# Substitutions in a nanobody against an anti-sigma factor antagonist

The target is an anti-sigma factor antagonist from Bacteroidales, possibly one domain of it.

Target sequence: MNVTIKEQDGNMVAFLAGSLDTAAAAETEKAMSPLNDVKGKDIIIDCTDLEYISSAGLRIFLGILQNAQTKGGHVYIKGINDKVRAIFAITGFSNIFQFK

Starting nanobody (the binder, numbered sequentially): QVQLVESGGGSAQPGGSLRLSCAVSGSISSIALVGWFRQAPGKQRELVARINKKGSAPNYADSVKGRFTISRDNGWNTVYLQSNSLKPEDSAVYYCNVIDLDDEDNGVYNYWGQGTQVTVSS

Co-folded model of the target and the binder:
Amino acid sequence: MNVTIKEQDGNMVAFLAGSLDTAAAAETEKAMSPLNDVKGKDIIIDCTDLEYISSAGLRIFLGILQNAQTKGGHVYIKGINDKVRAIFAITGFSNIFQFK
Amino acid sequence: QVQLVESGGGSAQPGGSLRLSCAVSGSISSIALVGWFRQAPGKQRELVARINKKGSAPNYADSVKGRFTISRDNGWNTVYLQSNSLKPEDSAVYYCNVIDLDDEDNGVYNYWGQGTQVTVSS
């Protein structure tokens, strides 16, 4: 599980690659922590290379959403594969997050 | 188990008001987000209003700003939506939503109510 964070077009983009399972959650949350300092910019979580997400991974995404909203930013999820999309659907989170 | 029960829906005239309530029961360890969503026939369910427990100000859809007010009791046992200056386009099934971030098992729980119908005459 790898995280790369870049600013692109006035947005903060986090590129996730691999499987965000329970074992990877603590390291991934730490790697994504710079997103907690974002002010006035939108956050894009680019999941193009994300193969899987667990409930612990969804918890990380929700924490980012909560924090961004306190700072006037929006969070968008991009590039989820069919497996990850099904996880969002089955858990009811398809309506909670915004997708691009 | 956790249950969300909406009430207060019904019919209104344009310009009227309705107060929606959501009774939250069961064991919820750590509320993160509470909100109201709505779904009109043939449309996707959309956010109406949301309280972020970490944030100070509620979020509102642009279509309801200044007309709707989300609130809750001190214990988070009831969530309200005061819906004023109602328009025909506000007609939808309104759903209560609670997201629980359980610190003990690191789980994420997404709870929805059954919905309450709001119908504003055209």

All structures and binding outcomes here are predictions, with no affinity measurements behind them.

## Trial 1: Ala32Arg and Asn97Pro

What happens with arginine in the binder's CDR1 and proline in its CDR3?

Prediction: The pair scores far below the starting design, which remains the working design. Ala32 hydrogen-bonds through its backbone to target Gln66, and Asn97 grazes target Ile96. The variant cannot be placed reliably. Arginine's bulk or proline's backbone constraint could be responsible.

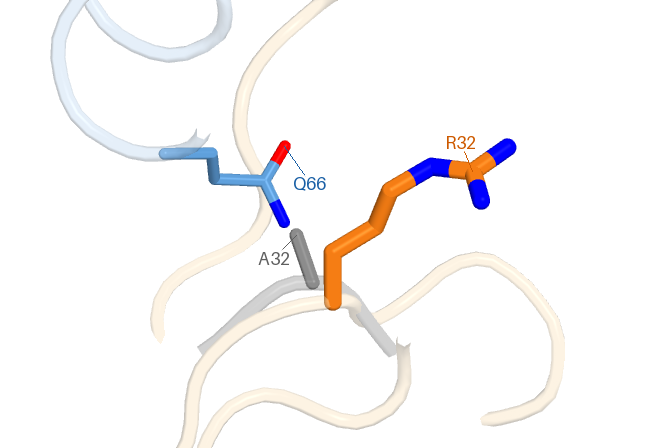
Ala32Arg overlaid on the earlier pose near target Gln66, with the old side chain gray, the new one orange and target residues blue. Only one of the repeated predictions is pictured each time, with dashes for its possible hydrogen bonds; the text goes by what most predictions agree on, which may be fewer bonds.

## Trial 2: Arg50Leu and Asn106Asp

Can the binder trade a positive charge in CDR2 for a negative one in CDR3?

Prediction: The variant underperforms in silico and is dropped. Arg50 lightly touches target Leu65, Gln69 and Ile96, while Asn106 brushes target Ala56 and Arg59. No dependable binding mode emerges, and such faint original contacts do not explain why.

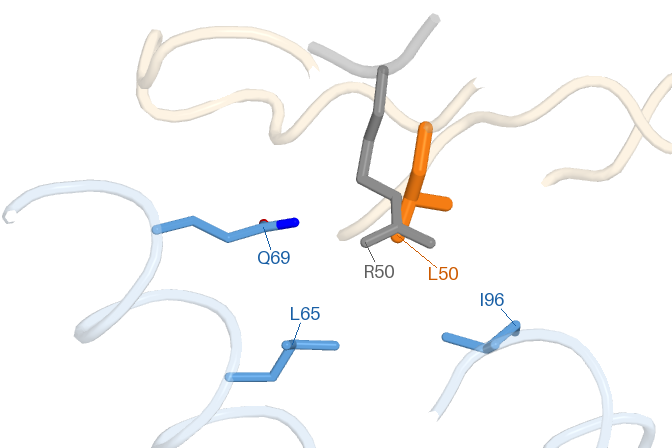
Arg50Leu beside target Leu65, Gln69 and Ile96.

## Trial 3: Ile99Phe

How does an aromatic ring fare at this CDR3 position?

Prediction: It is computed to be unfavorable and is discarded. Ile99 nestles against the target's hydrophobic Leu62, Phe93 and Ile96. Phenylalanine is also hydrophobic, yet it leaves the pose uncertain, suggesting that a broad, rigid ring fits this patch less well than a branched chain.

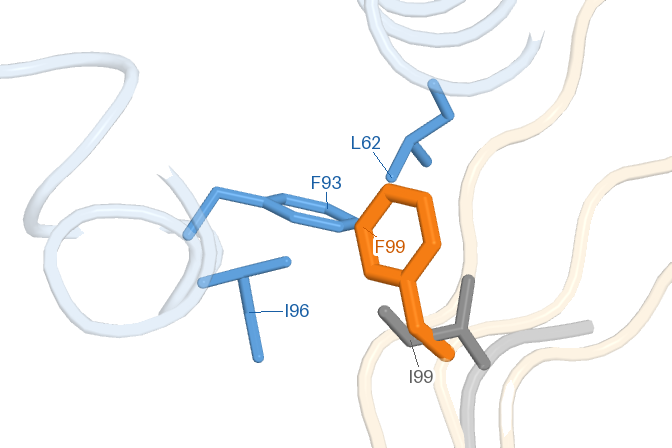
Ile99Phe overlaid on the earlier pose among target Leu62, Phe93 and Ile96.

## Trial 4: Asn106Arg

What does a long, positive side chain do here in CDR3?

Prediction: Asn106Arg scores above the starting design and gives the new working design. Where asparagine only skims target Ala56 and Arg59, arginine forms a salt bridge with target Glu29. It also lies against target Arg59 and hydrogen-bonds to it through the backbone. These gains apparently outweigh having like charges close together. Elsewhere, binder Asn59 now meets target Gln69.

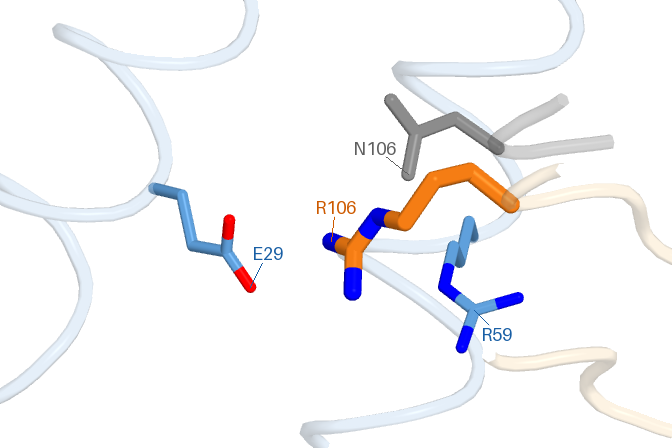
Asn106Arg with target Glu29 and Arg59.

## Trial 5: Gly107Ala and Asn110Phe

Would more hydrophobic surface suit CDR3?

Prediction: This combination is computed to be strongly unfavorable and is rejected. Gly107 hydrogen-bonds through its backbone to target Arg59. Asn110 bonds to the backbone of target Gly92 and rests on Phe93. The variant has no trustworthy pose. Phenylalanine cannot supply asparagine's side-chain hydrogen bond, though alanine may contribute to the loss.

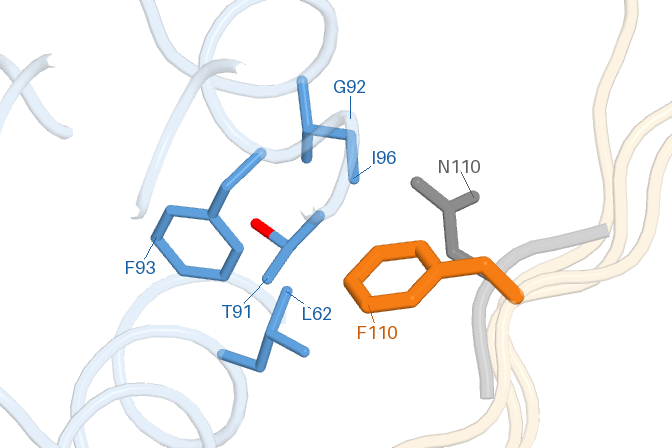
Asn110Phe near target Leu62, Thr91, Gly92, Phe93 and Ile96.

## Trial 6: Val108Ile

Does one extra carbon in CDR3 matter?

Prediction: Isoleucine scores below valine, so Val108 stays. Valine sits against target Arg59, Leu62 and Phe93. Isoleucine keeps those neighbors and adds Leu58, so the contacts do not account for the decline. Touching more of the target need not mean fitting it better.

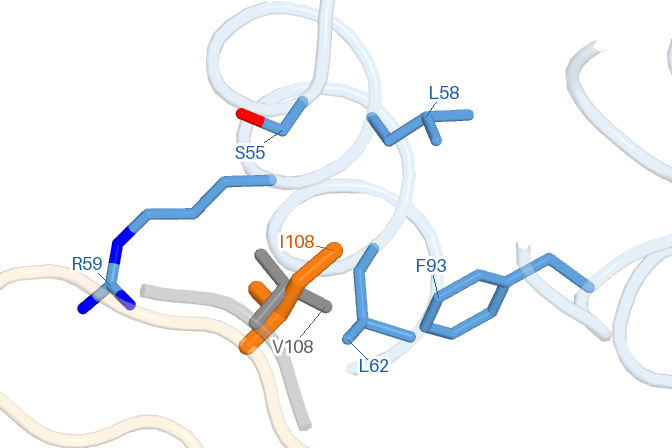
Val108Ile among target Ser55, Leu58, Arg59, Leu62 and Phe93.

## Trial 7: Asn52Leu and Asn97Phe

What if asparagines in CDR2 and CDR3 both turn hydrophobic?

Prediction: The pair underperforms the working design in silico and is set aside. Asn52 lies against target Gln66 and hydrogen-bonds to both its side chain and backbone, whereas Asn97 hardly reaches target Ile96. The variant's placement is unresolved. Leucine's inability to form those bonds is a plausible cause, but Phe97 is not tested separately.

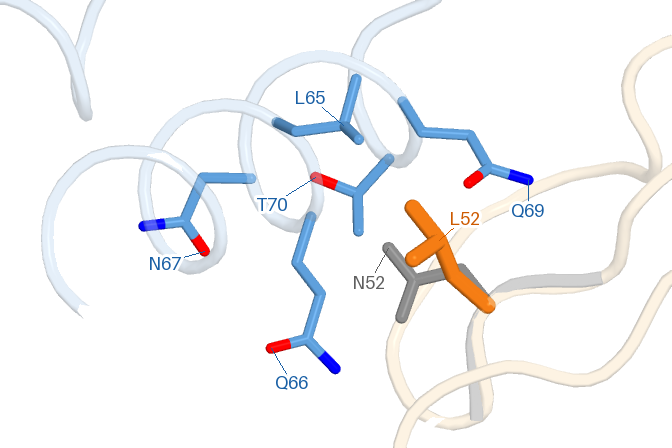
Asn52Leu overlaid on the earlier pose near target Leu65, Gln66, Asn67, Gln69 and Thr70.

## Trial 8: Leu33Arg

How does a charge fare at this CDR1 position?

Prediction: Arginine scores far below leucine and is not kept. Leu33 leans on Leu65 and Gln66 of a target helix, and with arginine no convincing complex forms. The likely difficulty is burying a large charged group where there is no acidic partner.

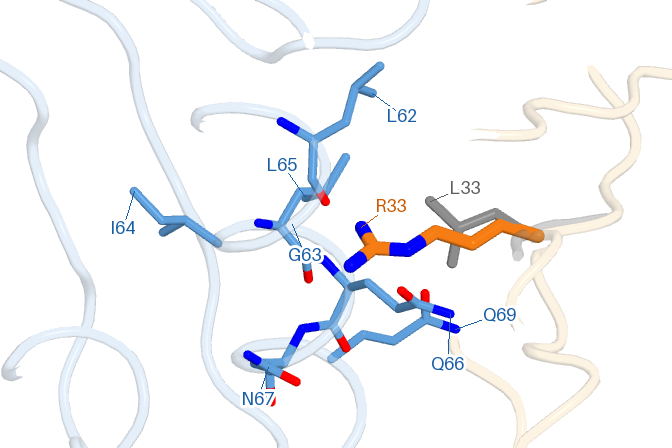
Leu33Arg overlaid on the earlier pose along target Leu62 to Asn67 and Gln69.

## Trial 9: Asp103Ser

What follows when this CDR3 acid becomes small and neutral?

Prediction: The variant scores about level with the working design, which keeps Asp103. The salt bridge to target Arg59 gives way to a glancing touch, and binder Leu33 loses contact with target Leu65. The bridge seems to add little, perhaps because water competes for both charges.

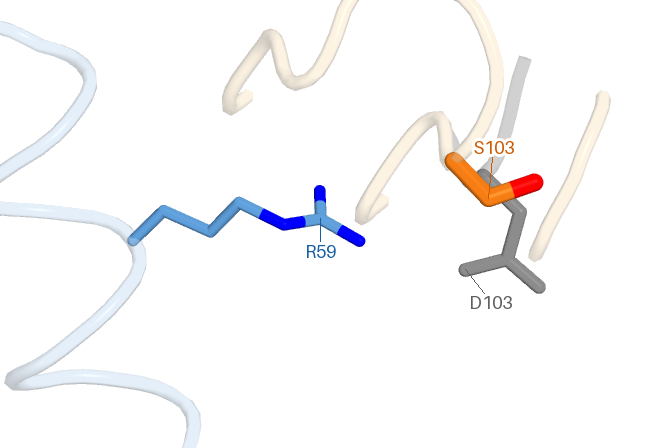
Asp103Ser beside target Arg59.

## Trial 10: Ile28Thr and Arg106Asn

What comes of threonine in CDR1 together with asparagine restored in CDR3?

Prediction: The change is computed to be unfavorable, and both substitutions are dropped. Neither residue at binder position 28 holds a lasting target contact. Asn106 keeps the backbone bond to target Arg59 but loses the Glu29 salt bridge. At target Asn95, binder Arg45 gains a backbone bond while Trp112 loses contact. Read with trial 4, this points to the loss of Arg106.

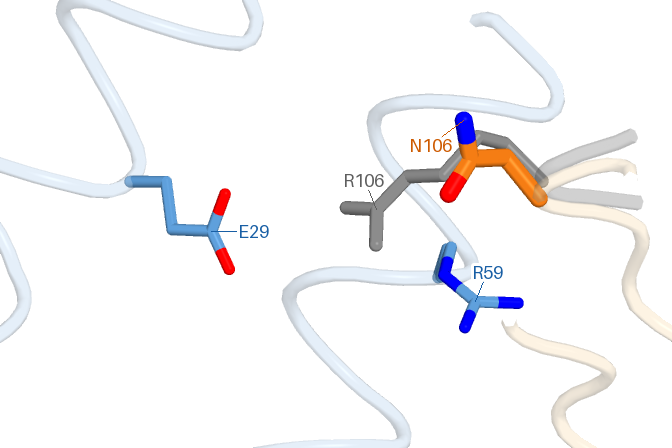
Arg106Asn with target Glu29 and Arg59.

## Trial 11: Arg50Pro

Can CDR2 take a proline here?

Prediction: Arg50Pro underperforms badly in silico and is discarded. In the working design's current pose, Arg50 contacts target Gln69, hydrogen-bonds to it through side chain and backbone, and bonds to the backbone of target Ile96. The variant cannot be docked with confidence. Proline has no hydrogen-bond donor and may also distort the strand.

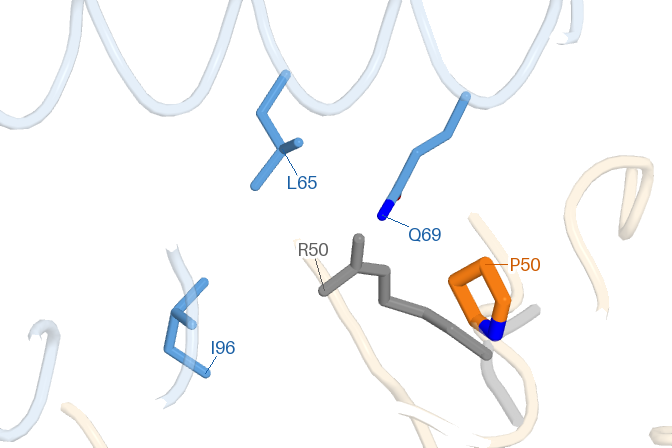
Arg50Pro near target Leu65, Gln69 and Ile96.

## Trial 12: Leu33Asn and Val108Tyr

How do a small amide in CDR1 and a phenol ring in CDR3 fare together?

Prediction: They score far below the working design, which stands. Leu33 covers target Leu65 and Gln66, and Val108 meets target Arg59, Leu62 and Phe93. No reliable pose remains. Asparagine may be too polar or tyrosine too large; trials 8 and 6 make either reading plausible.

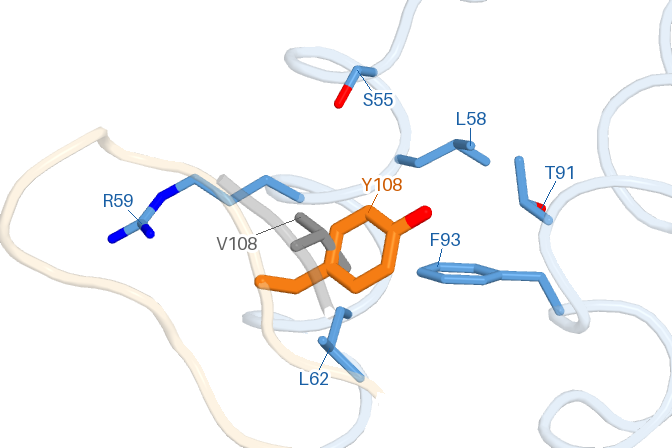
Val108Tyr among target Ser55, Leu58, Arg59, Leu62, Thr91 and Phe93.

## Trial 13: Asp103Tyr

Can a ring stand in for the acid in CDR3?

Prediction: Tyrosine is computed to be unfavorable, so aspartate stays. Tyr103 lies against target Arg59 in place of the salt bridge, and binder Asp102 and Gly107 lose their backbone bonds to that arginine. Binder Asn59 leaves target Gln69, while binder Phe37 gains target Asn95. Since serine is tolerated here, a loop disturbed by bulk is a likelier cause than the missing charge.

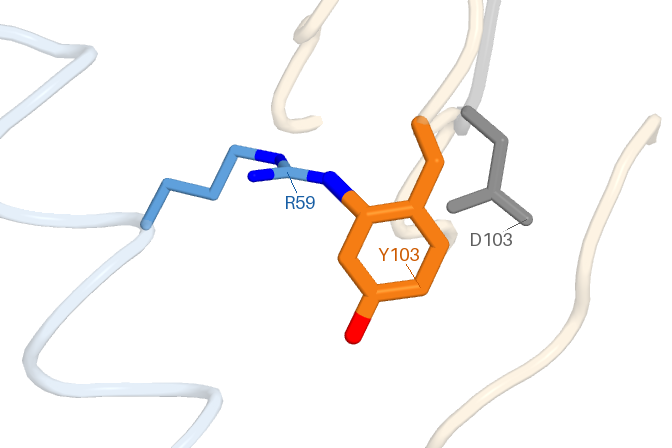
Asp103Tyr beside target Arg59.

## Trial 14: Leu101Phe and Val108Pro

What do an aromatic ring and a proline do to CDR3?

Prediction: The pair underperforms by a wide margin in silico and is rejected. Leu101 and Val108 both press against target Arg59 and Leu62, with Val108 also reaching Phe93. The new arrangement is too uncertain to read. Crowding by phenylalanine or a loop reshaped by proline could each explain it.

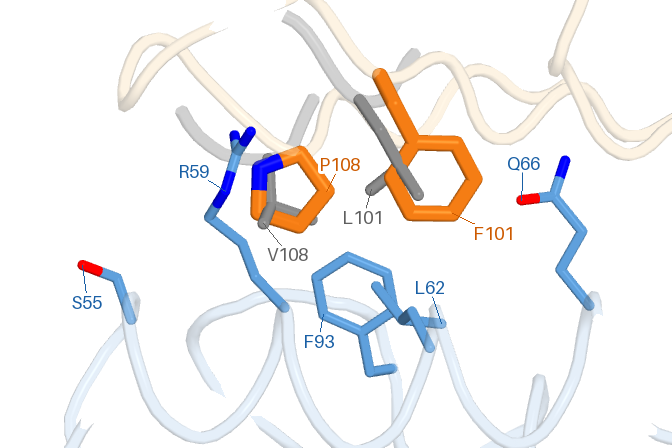
Val108Pro and Leu101Phe near target Ser55, Arg59, Leu62, Gln66 and Phe93.

## Trial 15: Leu33Met and Gly107Ser

What about a flexible hydrophobic chain in CDR1 and a small hydroxyl in CDR3?

Prediction: The pair scores far above the working design and replaces it. Met33 keeps leucine's contacts with target Leu65 and Gln66, and Ser107 keeps glycine's backbone bond to target Arg59.

The differences lie elsewhere. Binder Asn52 gains a hydrogen bond to target Gln69, while Val108 gains a backbone bond to target Ser55 and contact with Leu58. Binder Asn59, Leu101 and Arg106 no longer rest against target Gln69, Leu62 and Arg59, respectively. The interface seems to resettle, and neither substitution can take sole credit.

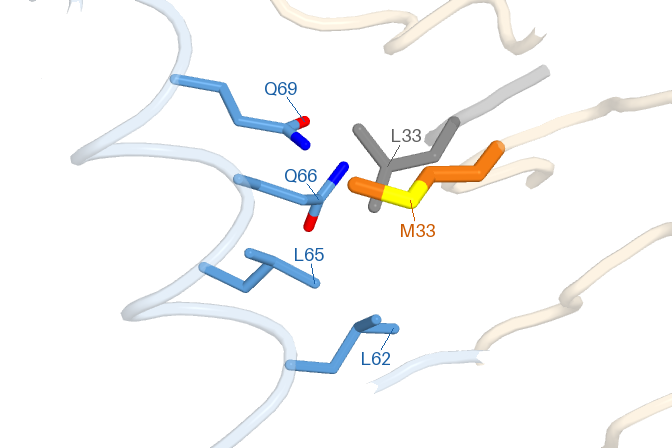
Leu33Met beside target Leu62, Leu65, Gln66 and Gln69.

## Trial 16: Lys54Arg and Ser107Gly

How does arginine in CDR2 combine with a return to glycine in CDR3?

Prediction: The combination is computed to be strongly unfavorable and is not adopted. Lys54 lies against target Gln66, but Arg54 only grazes Gln66 and Thr70. Gly107 retains the backbone bond to target Arg59. The recently gained bonds from binder Asn52 to target Gln69 and binder Val108 to target Ser55 disappear, which may explain the drop without showing which substitution causes it.

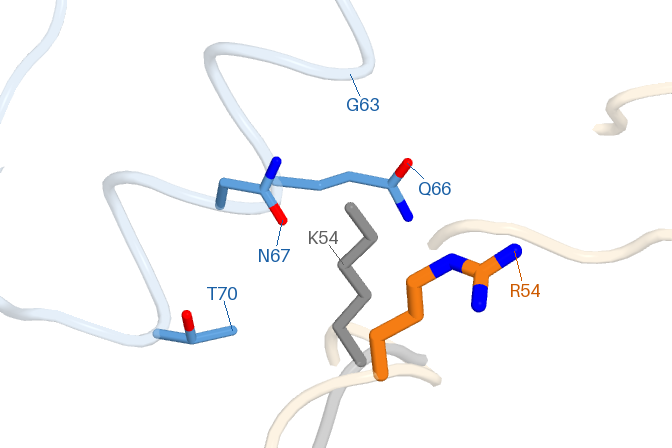
Lys54Arg near target Gly63, Gln66, Asn67 and Thr70.

## Trial 17: Asn110Phe

What does this CDR3 substitution do by itself?

Prediction: Alone, it scores far below the working design, so Asn110 stays. Asparagine hydrogen-bonds to the backbones of target Thr91 and Gly92 and touches Phe93. Phenylalanine leaves no credible pose, probably because it adds bulk where the target's backbone needs a polar partner. It may therefore suffice to explain trial 5.

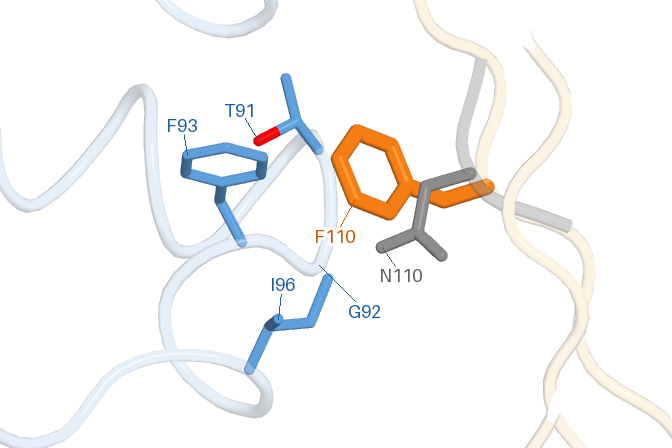
Asn110Phe near target Thr91, Gly92, Phe93 and Ile96.

## Trial 18: Leu101Thr and Ser107Gly

What if both of these CDR3 residues shrink?

Prediction: The variant performs on a par with the working design in silico and is not carried forward. Thr101 contacts target Arg59 as leucine does. Gly107 loses the backbone bond to Arg59 and only brushes it and target Ser55 and Ala56. Either Ser107 is dispensable here or threonine offsets its loss.

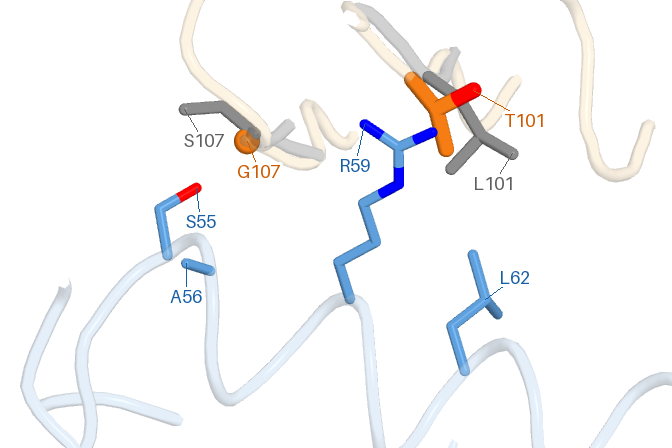
Leu101Thr and Ser107Gly near target Ser55, Ala56, Arg59 and Leu62.

## Trial 19: Lys54Arg and Leu101Thr

How do these CDR2 and CDR3 substitutions behave together, with Ser107 in place?

Prediction: They outperform the working design in silico, and both are kept. Arg54 retains lysine's contact with target Gln66 and adds hydrogen bonds to Gln66, Asn67 and the backbone of Gly63, as its branched guanidinium group is well suited to do. Thr101 still meets target Arg59. The new bonds may drive the gain, but neither substitution is isolated, and trial 16 shows that Arg54 does not form them in every setting.

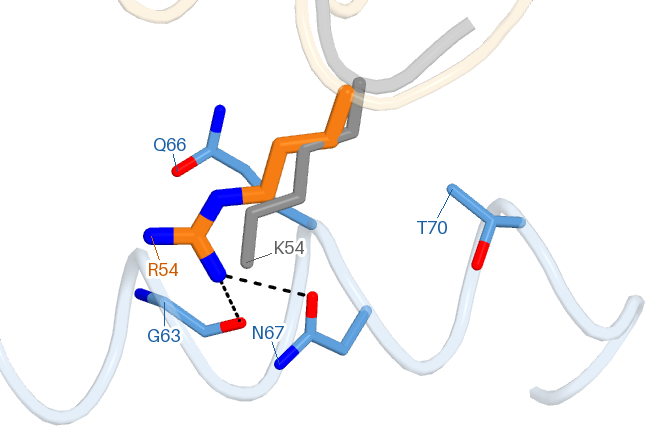
Lys54Arg with target Gly63, Gln66, Asn67 and Thr70.

## The final design

The best design overall carries Leu33Met, Lys54Arg, Leu101Thr, Asn106Arg and Gly107Ser. It scores far above the start, and its interface is predicted with confidence.

Final sequence: QVQLVESGGGSAQPGGSLRLSCAVSGSISSIAMVGWFRQAPGKQRELVARINKRGSAPNYADSVKGRFTISRDNGWNTVYLQSNSLKPEDSAVYYCNVIDTDDEDRSVYNYWGQGTQVTVSS

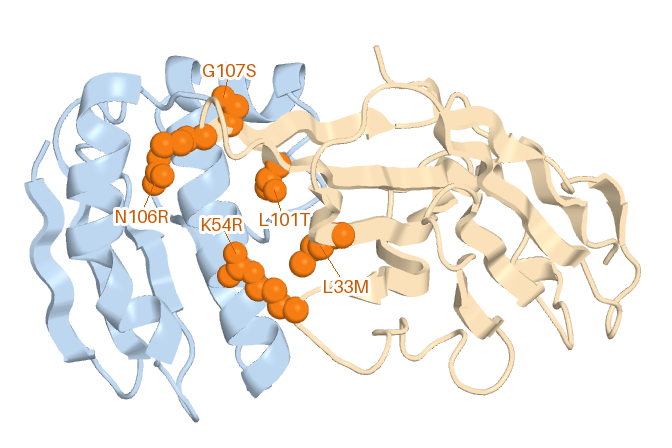
The whole final complex, with the target pale blue, the binder pale orange and side chains that differ from the start as orange spheres.

## What does this target want from a binder?

At the target's hydrophobic patch of Leu58, Leu62, Phe93 and Ile96, the predictions favor compact aliphatic residues: binder Ile99 and Val108, each of which outperforms a larger replacement. Binder Asn110 supplies hydrogen bonds to the neighboring Thr91 and Gly92 backbone. Framework Phe37, Arg45 and Trp112 flank target Asn95, though none is varied.

Along the target helix around Gln66, they favor a nonpolar chain such as methionine at binder position 33, with hydrogen-bonding partners nearby: the Ala32 backbone, Asn52 and, alongside Thr101 and Ser107, Arg54.

Near target Arg59, they favor modest side chains at binder positions 101, 103 and 107, with the Asp102 backbone bond intact. The Asp103 salt bridge appears optional, whereas Arg106 reaching target Glu29 is favored.

The predictions disfavor aromatic rings at binder positions 99, 103 and 110, arginine at 33 and proline at 50. Prolines at 97 and 108 also look risky, though each is tested only in a pair.